The binder covers a patch on a HAD-IA family hydrolase from Cytophagaceae, formed by short helical stretches and the loops beside them. The patch combines small alanines, exposed leucine and valine side chains, open backbone at glycines and several acidic residues. All the structures and binding effects described here come from computation rather than measurement.

Target sequence: MKRPHALVFDLGNVLLPIDLDKTYEAFALLSTQYNAAEIKQITLDESLWAAYEAGLQTDMEFEVFLVNRLQLVCTSEQFHSAFNSLLLRFDETLCQYIKDLKSRFPIYLLSNTSNIHSNLFLQPNFPNYHIFDAFRKVHLSFQMGVVKPDVSIYHQVVVENQLQDHQVVFFDDNVHNIESAINFGWEAVLIDPNNSLHQIQQHINTLC

Starting binder sequence: MTKKEALRRFYYNFRRTLGGFFGSEEAMDDFLREFLRAIGVSEEDIDEVIESGEEILSNPPPYVVVGEAKDQLVEELR

Predicted starting complex, target first:
């Protein structure tokens, strides 16, 4: 018998466009020492907050850490605004497509993210917030204590949602996350952020 | 468990989960020193665990979620 499909979506650059340069530029306006290019280099292309996304730091611990590292002079509100500026907007057509899939598949979100970012995009007034109605469960790395591509994160998703008898299809824009998901035994689709909707549609059409 | 056992367990699981995010072993060690110092690990214990890195990788502690390893370490530091 065919195993039923379940869908797991990354958030950033798959469903929700991200522009890290906006955060680097915003931090540069707050920094007494560094421009945006230097901030990108100091933060290791966002790698410096991976521990925060694994839940290893509180919001305040992370804020203090990064304020000191980047030589920022700002209020907490200014820090949160700068850090959140990387979050762009959901596309309405993509959101409606994902919502329509829920009648055909169990759908889950699996995001490497932080409490500061998720406090913004999980607000009911965030534009096109209704996309979250599609997901049976929203899995956020900082609440799980682990990040992609650590395969234990995929195991947690399977166990929590009882997906042992499903063929999971995973959509992510990060090649390392895709490689680890394949090694775990998931079907996986590498998404080019510039063409997310079409690539998702194209792959879903193969699952008939 | 002891403080040293908790620290070695954290070190291993930190490297396993997060090590690939750093551009070099030096960058990872620099972050790790700053992180461990911030949660109250002594400089002596920080130096010891980092110097023991090859031994820890060759004889690894249990595989756990890194957040769990951090919570246990914090508890043993109290």
């Amino acid at each position: 018998m065919k195993r039923p499909h379940a869908l797991v979506f990354d958030l950033g650059n798959v469903l929700l466009p991200i522009d890290l340069d906006k955060t680097y530029e915003a931090f540069a306006l707050l920094s007494t020492q560094y421009n945006a290019a230097e901030i990108k280099q100091i933060t290791l292309d966002e790698s410096l907050w991976a521990a925060y996304e694994a839940g290893l730091q509180t919001d305040m611990e992370f804020e203090v850490f990064l304020v000191n590292r980047l030589q920022l002079v700002c209020t907490s509100e200014q820090f949160h605004s700068a850090f959140n500026s990387l979050l762009l907007r959901f596309d309405e057509t993509l959101c409606q497509y994902i919502k329509d899939l829920k009648s055909r598949f169990p759908i889950y979100l699996l995001s490497n993210t932080s409490n500061i970012h998720s406090n913004l995009f999980l607000q009911p007034n965030f534009p096109n917030y209704h996309i979250f109605d599609a997901f049976r469960k929203v899995h956020l790395s900082f609440q799980m204590g682990v990040v992609k591509p650590d395969v234990s994160i995929y195991h947690q998703v399977v166990v929590e949602n009882q997906l042992q008898d499903h063929q999971v299809v995973f959509f992510d824009d990060n090649v390392h996350n895709i490689e680890s998901a394949i090694n775990f035994g998931w079907e996986a689709v590498l998404i080019d952020p510039n063409n997310s909707l079409h690539q998702i549609q194209q792959h879903i059409n193969t699952l008939c | 468990m002891t403080k040293k056992e908790a620290l070695r367990r954290f070190y291993y699981n930190f490297r396993r989960t997060l090590g690939g995010f750093f551009g070099s072993e030096e960058a990872m060690d620099d972050f790790l020193r700053e992180f461990l110092r911030a949660i109250g690990v002594s400089e002596e214990d920080i130096d010891e665990v980092i110097e023991s890195g090859e031994e820890i990788l060759s004889n690894p502690p249990p595989y756990v979620v890194v957040g769990e390893a951090k919570d246990q370490l914090v508890e043993e530091l109290r």

Each mutant is made from the working design, the best binder so far, and is compared with it. Replacements are always in the binder, and residues of the hydrolase are marked as the target's.

What happens on changing valine 65 to threonine, valine 66 to proline and glycine 67 to lysine, where a loop enters helix 4?

Prediction: The mutant outperforms the start in silico and becomes the working design. Thr65 lies against target Gly145 and Val146, as valine did. Pro66 keeps the contact with target Leu56 and adds Val146, while Lys67 retains the backbone hydrogen bond to target Gly145 and now rests on both Gly55 and Gly145. Closer packing and a proline-stiffened helix start may help, though the credit cannot be divided.

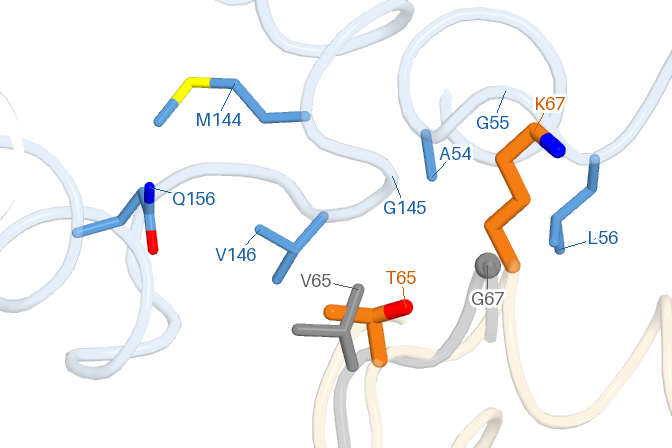
Valine 65 to threonine and glycine 67 to lysine near target Gly55, Gly145 and Val146, with old side chains gray, new ones orange and target residues blue. These views use one predicted model apiece and draw its polar contacts as dashes; a bond that most other predictions lack is treated as absent in the text.

How does the binder fare with arginine 16 to methionine, leucine 18 to phenylalanine and tyrosine 63 to phenylalanine?

Prediction: The set is computed to be very unfavorable. In helix 1, Met16 cannot form arginine's salt bridge to target Asp150, and neighboring Thr17 loses its hydrogen bond there too. Phe18 shifts from target Ala50 and Ala51 to Ala51, Ala54 and Leu56. Phe63, lacking a hydroxyl, leaves target Ser152. Leaving the aspartate without partners is a plausible cost.

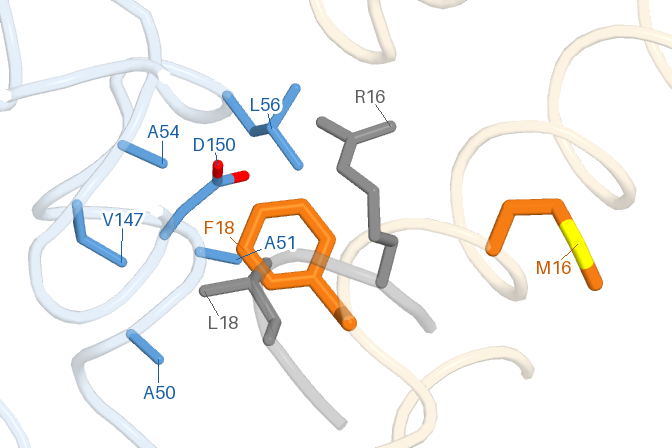
Leucine 18 to phenylalanine and arginine 16 to methionine, with target Ala51, Leu56 and Asp150.

What follows from phenylalanine 21 to threonine, aspartate 30 to serine and proline 66 to arginine?

Prediction: These are predicted to be severely damaging, and no reliable complex emerges. Phe21 of helix 1 lay against target Ala50, Val147 and Pro149, a span threonine is probably too short to cover. Arg66 puts a charge where proline met nonpolar side chains. Asp30 had no lasting contact.

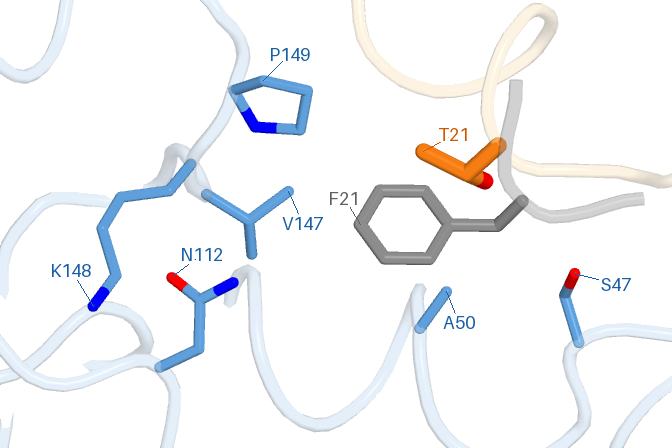
Phenylalanine 21 to threonine, with target Ala50, Val147 and Pro149.

What is the effect of arginine 16 to asparagine, tyrosine 63 to asparagine and lysine 67 to leucine?

Prediction: The mutant underperforms badly in silico. Neither short asparagine holds on to the former partner, target Asp150 for position 16 and Ser152 for 63. Leu67 touches target Leu56 and Gly145 but lacks the backbone hydrogen bond. The loss of polar anchors at separate sites may explain the drop.

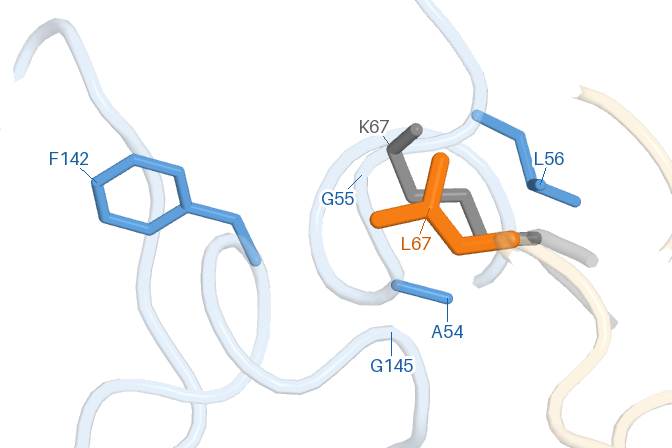
Lysine 67 to leucine, with target Gly55, Leu56 and Gly145.

What about arginine 16 to glutamate, leucine 18 to phenylalanine and glutamate 34 to arginine?

Prediction: A strongly unfavorable effect is computed. Glu16 loses target Asp150 and may repel it, and Thr17 also lets go. Arg34 in helix 2 still touches target Phe65 but forfeits the salt bridge to Arg69. Phe18 spreads across more of the target, evidently without rescuing the mutant.

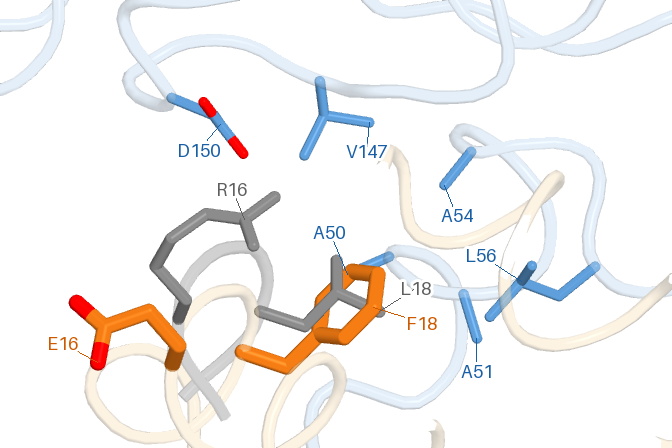
Leucine 18 to phenylalanine and arginine 16 to glutamate, with target Ala50, Ala54 and Asp150.

What results from threonine 17 to valine, glutamate 34 to aspartate and tyrosine 63 to phenylalanine?

Prediction: The replacements are predicted to be tolerated, with no clear gain, and are not kept. Val17, similar in shape to threonine, trades the hydrogen bond to target Asp150 for packing against Val146 and Asp150. Asp34 leaves target Phe65 and Arg69, and Phe63 leaves Ser152. These polar contacts therefore look dispensable, which points to positions 16 and 18 in the earlier Phe63 mutant.

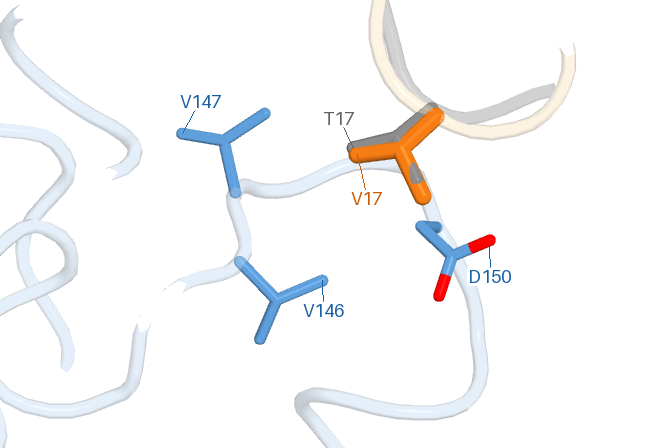
Threonine 17 to valine, with target Val146, Val147 and Asp150.

How do threonine 17 to isoleucine, phenylalanine 22 to methionine and phenylalanine 31 to leucine compare?

Prediction: In silico, this mutant underperforms by a wide margin. Ile17 moves from target Asp150 to Ala50 and Leu56, while binder Phe10 and Phe14 lose Leu56. Met22 packs against target Leu44, which the ring only grazed, and Leu31 in helix 2 loses target Ala51. The extra bulk at 17 or the missing ring at 31 may unseat helix 1.

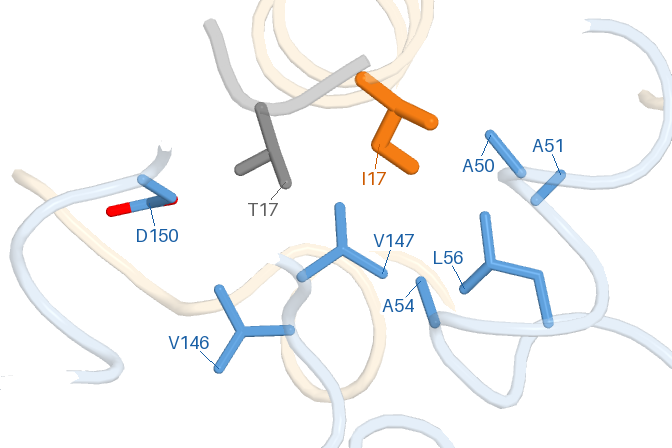
Threonine 17 to isoleucine, with target Ala50, Leu56 and Asp150.

What comes of aspartate 29 to leucine, aspartate 30 to serine and alanine 38 to serine, all in helix 2?

Prediction: The combination is predicted to be advantageous, and it becomes the working design. None of these positions contacts the target steadily, before or after, so the effect seems indirect. Elsewhere, Leu18 gains target Ala54, Phe22 meets target Glu46, and Gly23 forms a backbone hydrogen bond with target Asp45, while Glu34 loses its salt bridge. Removing negative charge may ease the approach to an acidic patch.

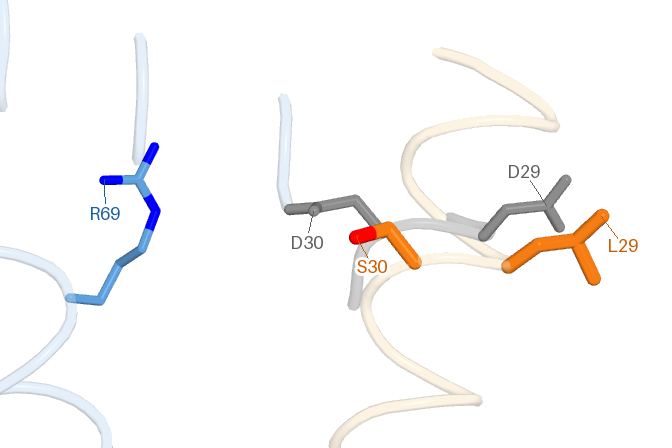
Aspartate 30 to serine and aspartate 29 to leucine, with target Arg69.

What happens with phenylalanine 21 to isoleucine, glutamate 34 to methionine and lysine 67 to tyrosine?

Prediction: The computed effect is highly unfavorable, with no dependable binding arrangement. Isoleucine is nonpolar but branched, and may not fit where the flat ring met target Val147 and Pro149. Tyrosine could crowd the target glycines beside position 67. Glu34 only brushed the target and is a weaker suspect.

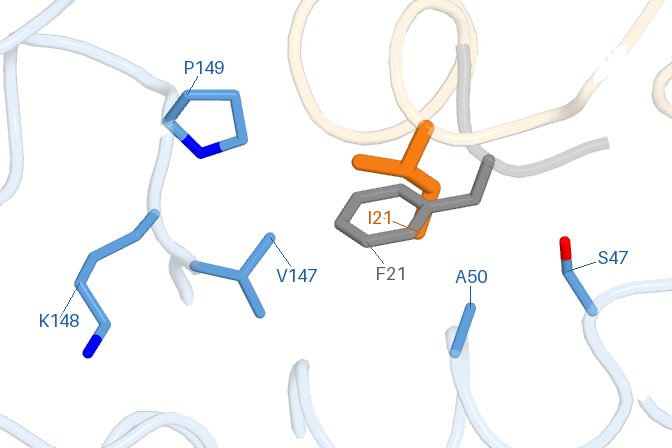
Phenylalanine 21 to isoleucine, with target Ala50, Val147 and Pro149.

And with phenylalanine 22 to proline, phenylalanine 31 to valine and lysine 70 to arginine?

Prediction: Heavy damage is predicted, and the binder's placement becomes uncertain. Proline could distort the loop that lay on target Glu46 and Ser47, and valine offers less surface to target Ala51 and Phe65. Arginine keeps the charge at 70 but may not reproduce lysine's hydrogen bond to the backbone of target Leu56.

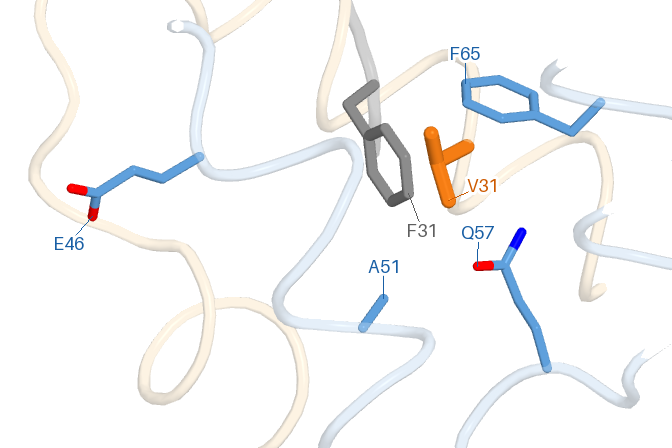
Phenylalanine 31 to valine, with target Ala51 and Phe65.

What do phenylalanine 14 to valine, glycine 23 to histidine and proline 66 to histidine do?

Prediction: The mutant greatly underperforms in silico and yields no trustworthy complex. Phe14 and Pro66 both pressed on target Leu56, so its nonpolar cover is probably disturbed from both sides. A side chain at 23 may also hinder the loop shape that bonds to target Asp45.

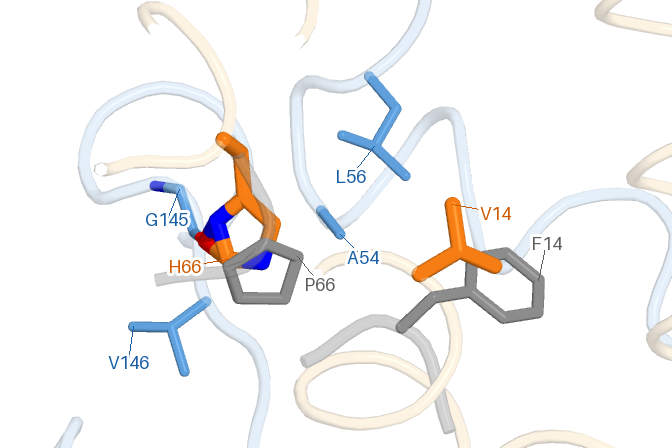
Proline 66 to histidine and phenylalanine 14 to valine, with target Leu56 and Val146.

How does the design respond to phenylalanine 21 to tyrosine, proline 66 to glutamine and lysine 67 to glutamate?

Prediction: These replacements are computed to be deeply unfavorable, leaving the binding mode unresolved. Tyrosine keeps the ring, but its hydroxyl may lack room near target Val147 and Pro149. The other replacements undo the packing-friendly proline and reverse the charge beside target Gly145, so tyrosine cannot be singled out.

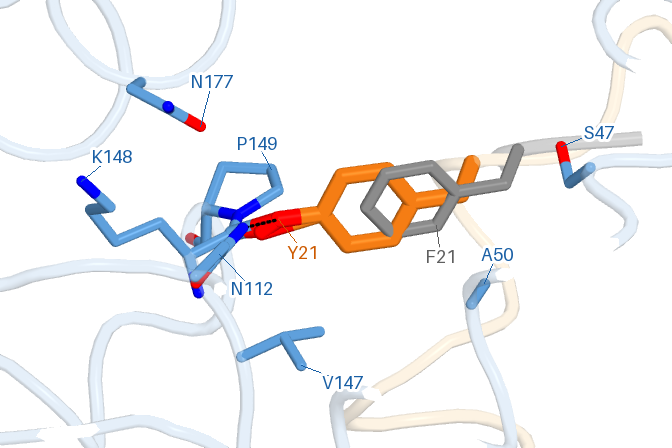
Phenylalanine 21 to tyrosine, with target Ala50, Val147 and Pro149.

What is expected from phenylalanine 10 to tyrosine, phenylalanine 14 to tryptophan and threonine 65 to valine?

Prediction: They are predicted to be very damaging. Both enlarged rings in helix 1 only skim target Leu56, where the phenylalanines sat firmly. Val65 keeps target Val146 but loses Gly145, and Thr17 and Leu18 shed some packing. Shape, and not just aromatic character, seems to matter around the leucine.

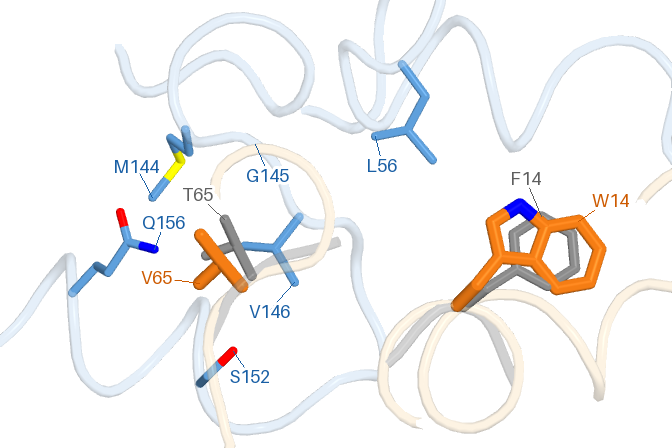
Threonine 65 to valine and phenylalanine 14 to tryptophan, with target Leu56, Gly145 and Val146.

What about asparagine 13 to leucine, threonine 65 to valine and aspartate 71 to asparagine?

Prediction: The mutant falls far behind in silico, without a credible docked position. Of these residues only Thr65 had steady contacts, with target Gly145 and Val146, and the starting design had valine there. The contacts do not explain so large a loss.

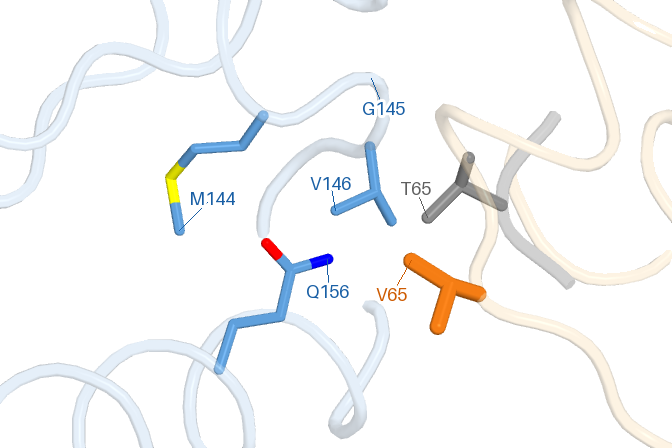
Threonine 65 to valine, overlaid on the working design's pose, with target Gly145 and Val146.

What follows from threonine 17 to valine, phenylalanine 21 to histidine and phenylalanine 31 to tryptophan?

Prediction: The computed effect is about neutral, and the working design stays. Val17 again packs against target Val146 and Asp150. His21 keeps target Ala50 and Val147, loses Pro149, and adds hydrogen bonds involving Ser47 and the Lys148 backbone. Trp31 preserves the contacts with target Ala51 and Phe65. Flat rings at 21 and 31 appear able to substitute, even as Tyr63 and Lys70 lose their hydrogen bonds.

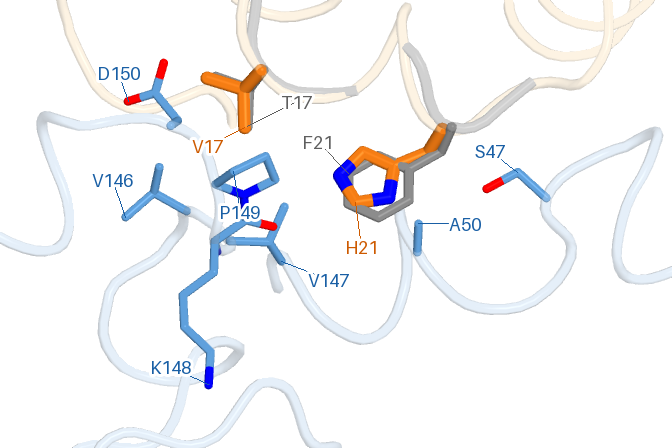
Phenylalanine 21 to histidine and threonine 17 to valine, with target Ser47, Val147, Lys148 and Asp150.

What is the result of phenylalanine 14 to glutamine, leucine 18 to aspartate and tyrosine 63 to tryptophan?

Prediction: A large penalty is predicted, and no convincing complex forms. Asp18 would bury a charge against target Ala50, Ala51 and Ala54, which offer nothing to balance it. Gln14 would give target Leu56 a polar neighbor, and Trp63 lacks the hydroxyl suited to target Ser152.

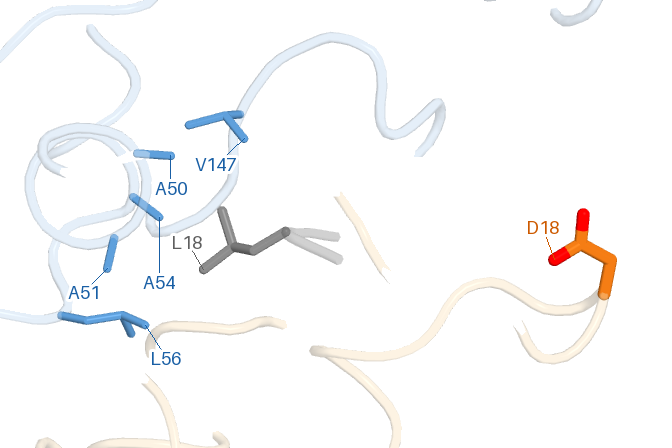
Leucine 18 to aspartate, overlaid on the working design's pose, with target Ala50, Ala51 and Ala54.

How do glutamate 34 to lysine, phenylalanine 35 to methionine and proline 66 to methionine perform?

Prediction: They underperform sharply in silico, and the binder cannot be placed with confidence. Phe35 and Pro66 both leaned on target Leu56, and flexible methionines may replace these rings poorly despite being nonpolar. Lys34 reverses a charge at a site of marginal contact.

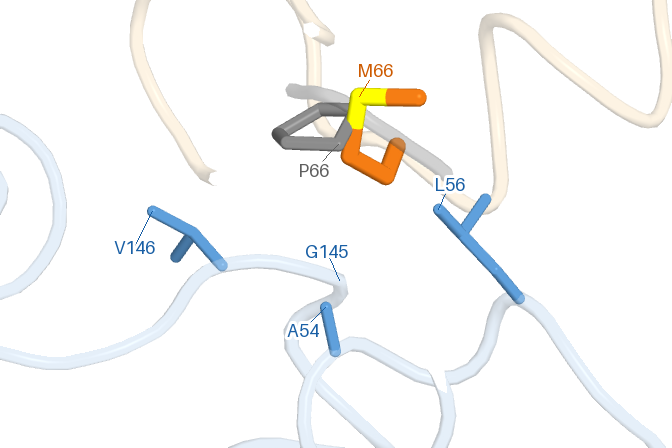
Proline 66 to methionine, with target Leu56 and Val146.

What happens on changing leucine 18 to aspartate, phenylalanine 21 to valine and phenylalanine 31 to glutamate?

Prediction: The set is predicted to be severely damaging, with no well-defined complex. Positions 18 and 31 both faced target Ala51, so acids there would crowd like charges onto a nonpolar surface. Valine at 21 probably leaves the space by target Val147 and Pro149 underfilled.

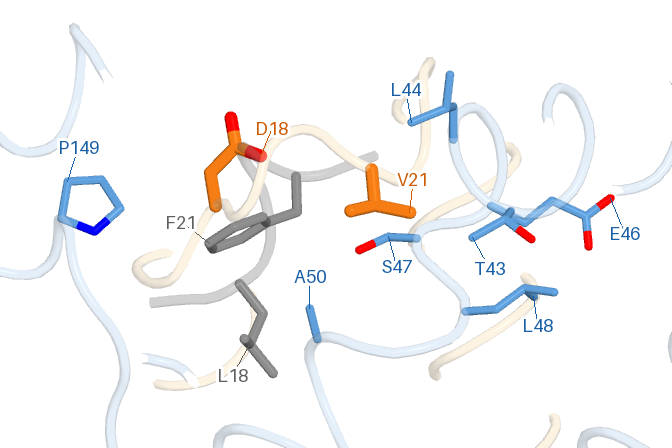
Phenylalanine 21 to valine and leucine 18 to aspartate, overlaid on the working design's pose, with target Ser47, Ala50 and Pro149.

The best design overall carries Leu29, Ser30, Ser38, Thr65, Pro66 and Lys67. It far outperforms the start in silico, and its interface is modelled with confidence.

Final binder sequence: MTKKEALRRFYYNFRRTLGGFFGSEEAMLSFLREFLRSIGVSEEDIDEVIESGEEILSNPPPYVTPKEAKDQLVEELR

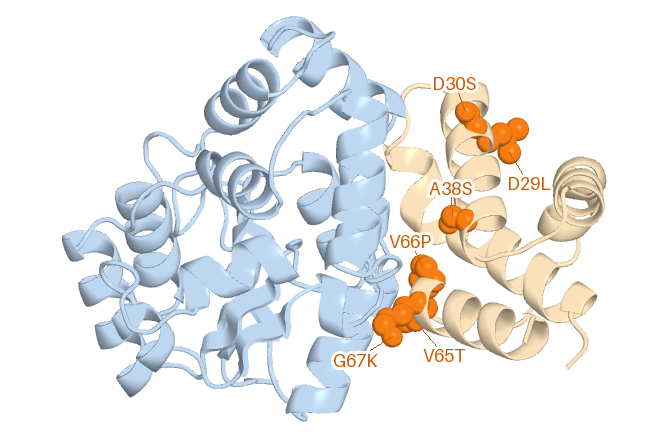
The final complex, with the target pale blue, the binder pale orange and side chains that differ from the start as orange spheres.

Because replacements came in groups, the preferences at single positions are inferences. The predictions favor a close nonpolar fit around target Leu56, supplied by binder Phe10, Phe14, Phe35 and Pro66, with Leu18 on the neighboring alanines. They favor a flat ring at 21, phenylalanine or histidine, against target Ala50 and Val147, and phenylalanine or tryptophan at 31 against target Ala51 and Phe65. Target Asp150 is best served by arginine at 16, with threonine or valine at 17. Gly23 and the Thr65, Pro66, Lys67 segment provide backbone bonding to target Asp45 and Gly145, and fewer acids around positions 29 and 30 may help. The polar contacts of Glu34, Tyr63 and Lys70 appear less essential. The predictions argue against acids at 16, 18 or 31, non-aromatic side chains at 21 or 31, altered rings at 10 and 14, and long side chains at 66.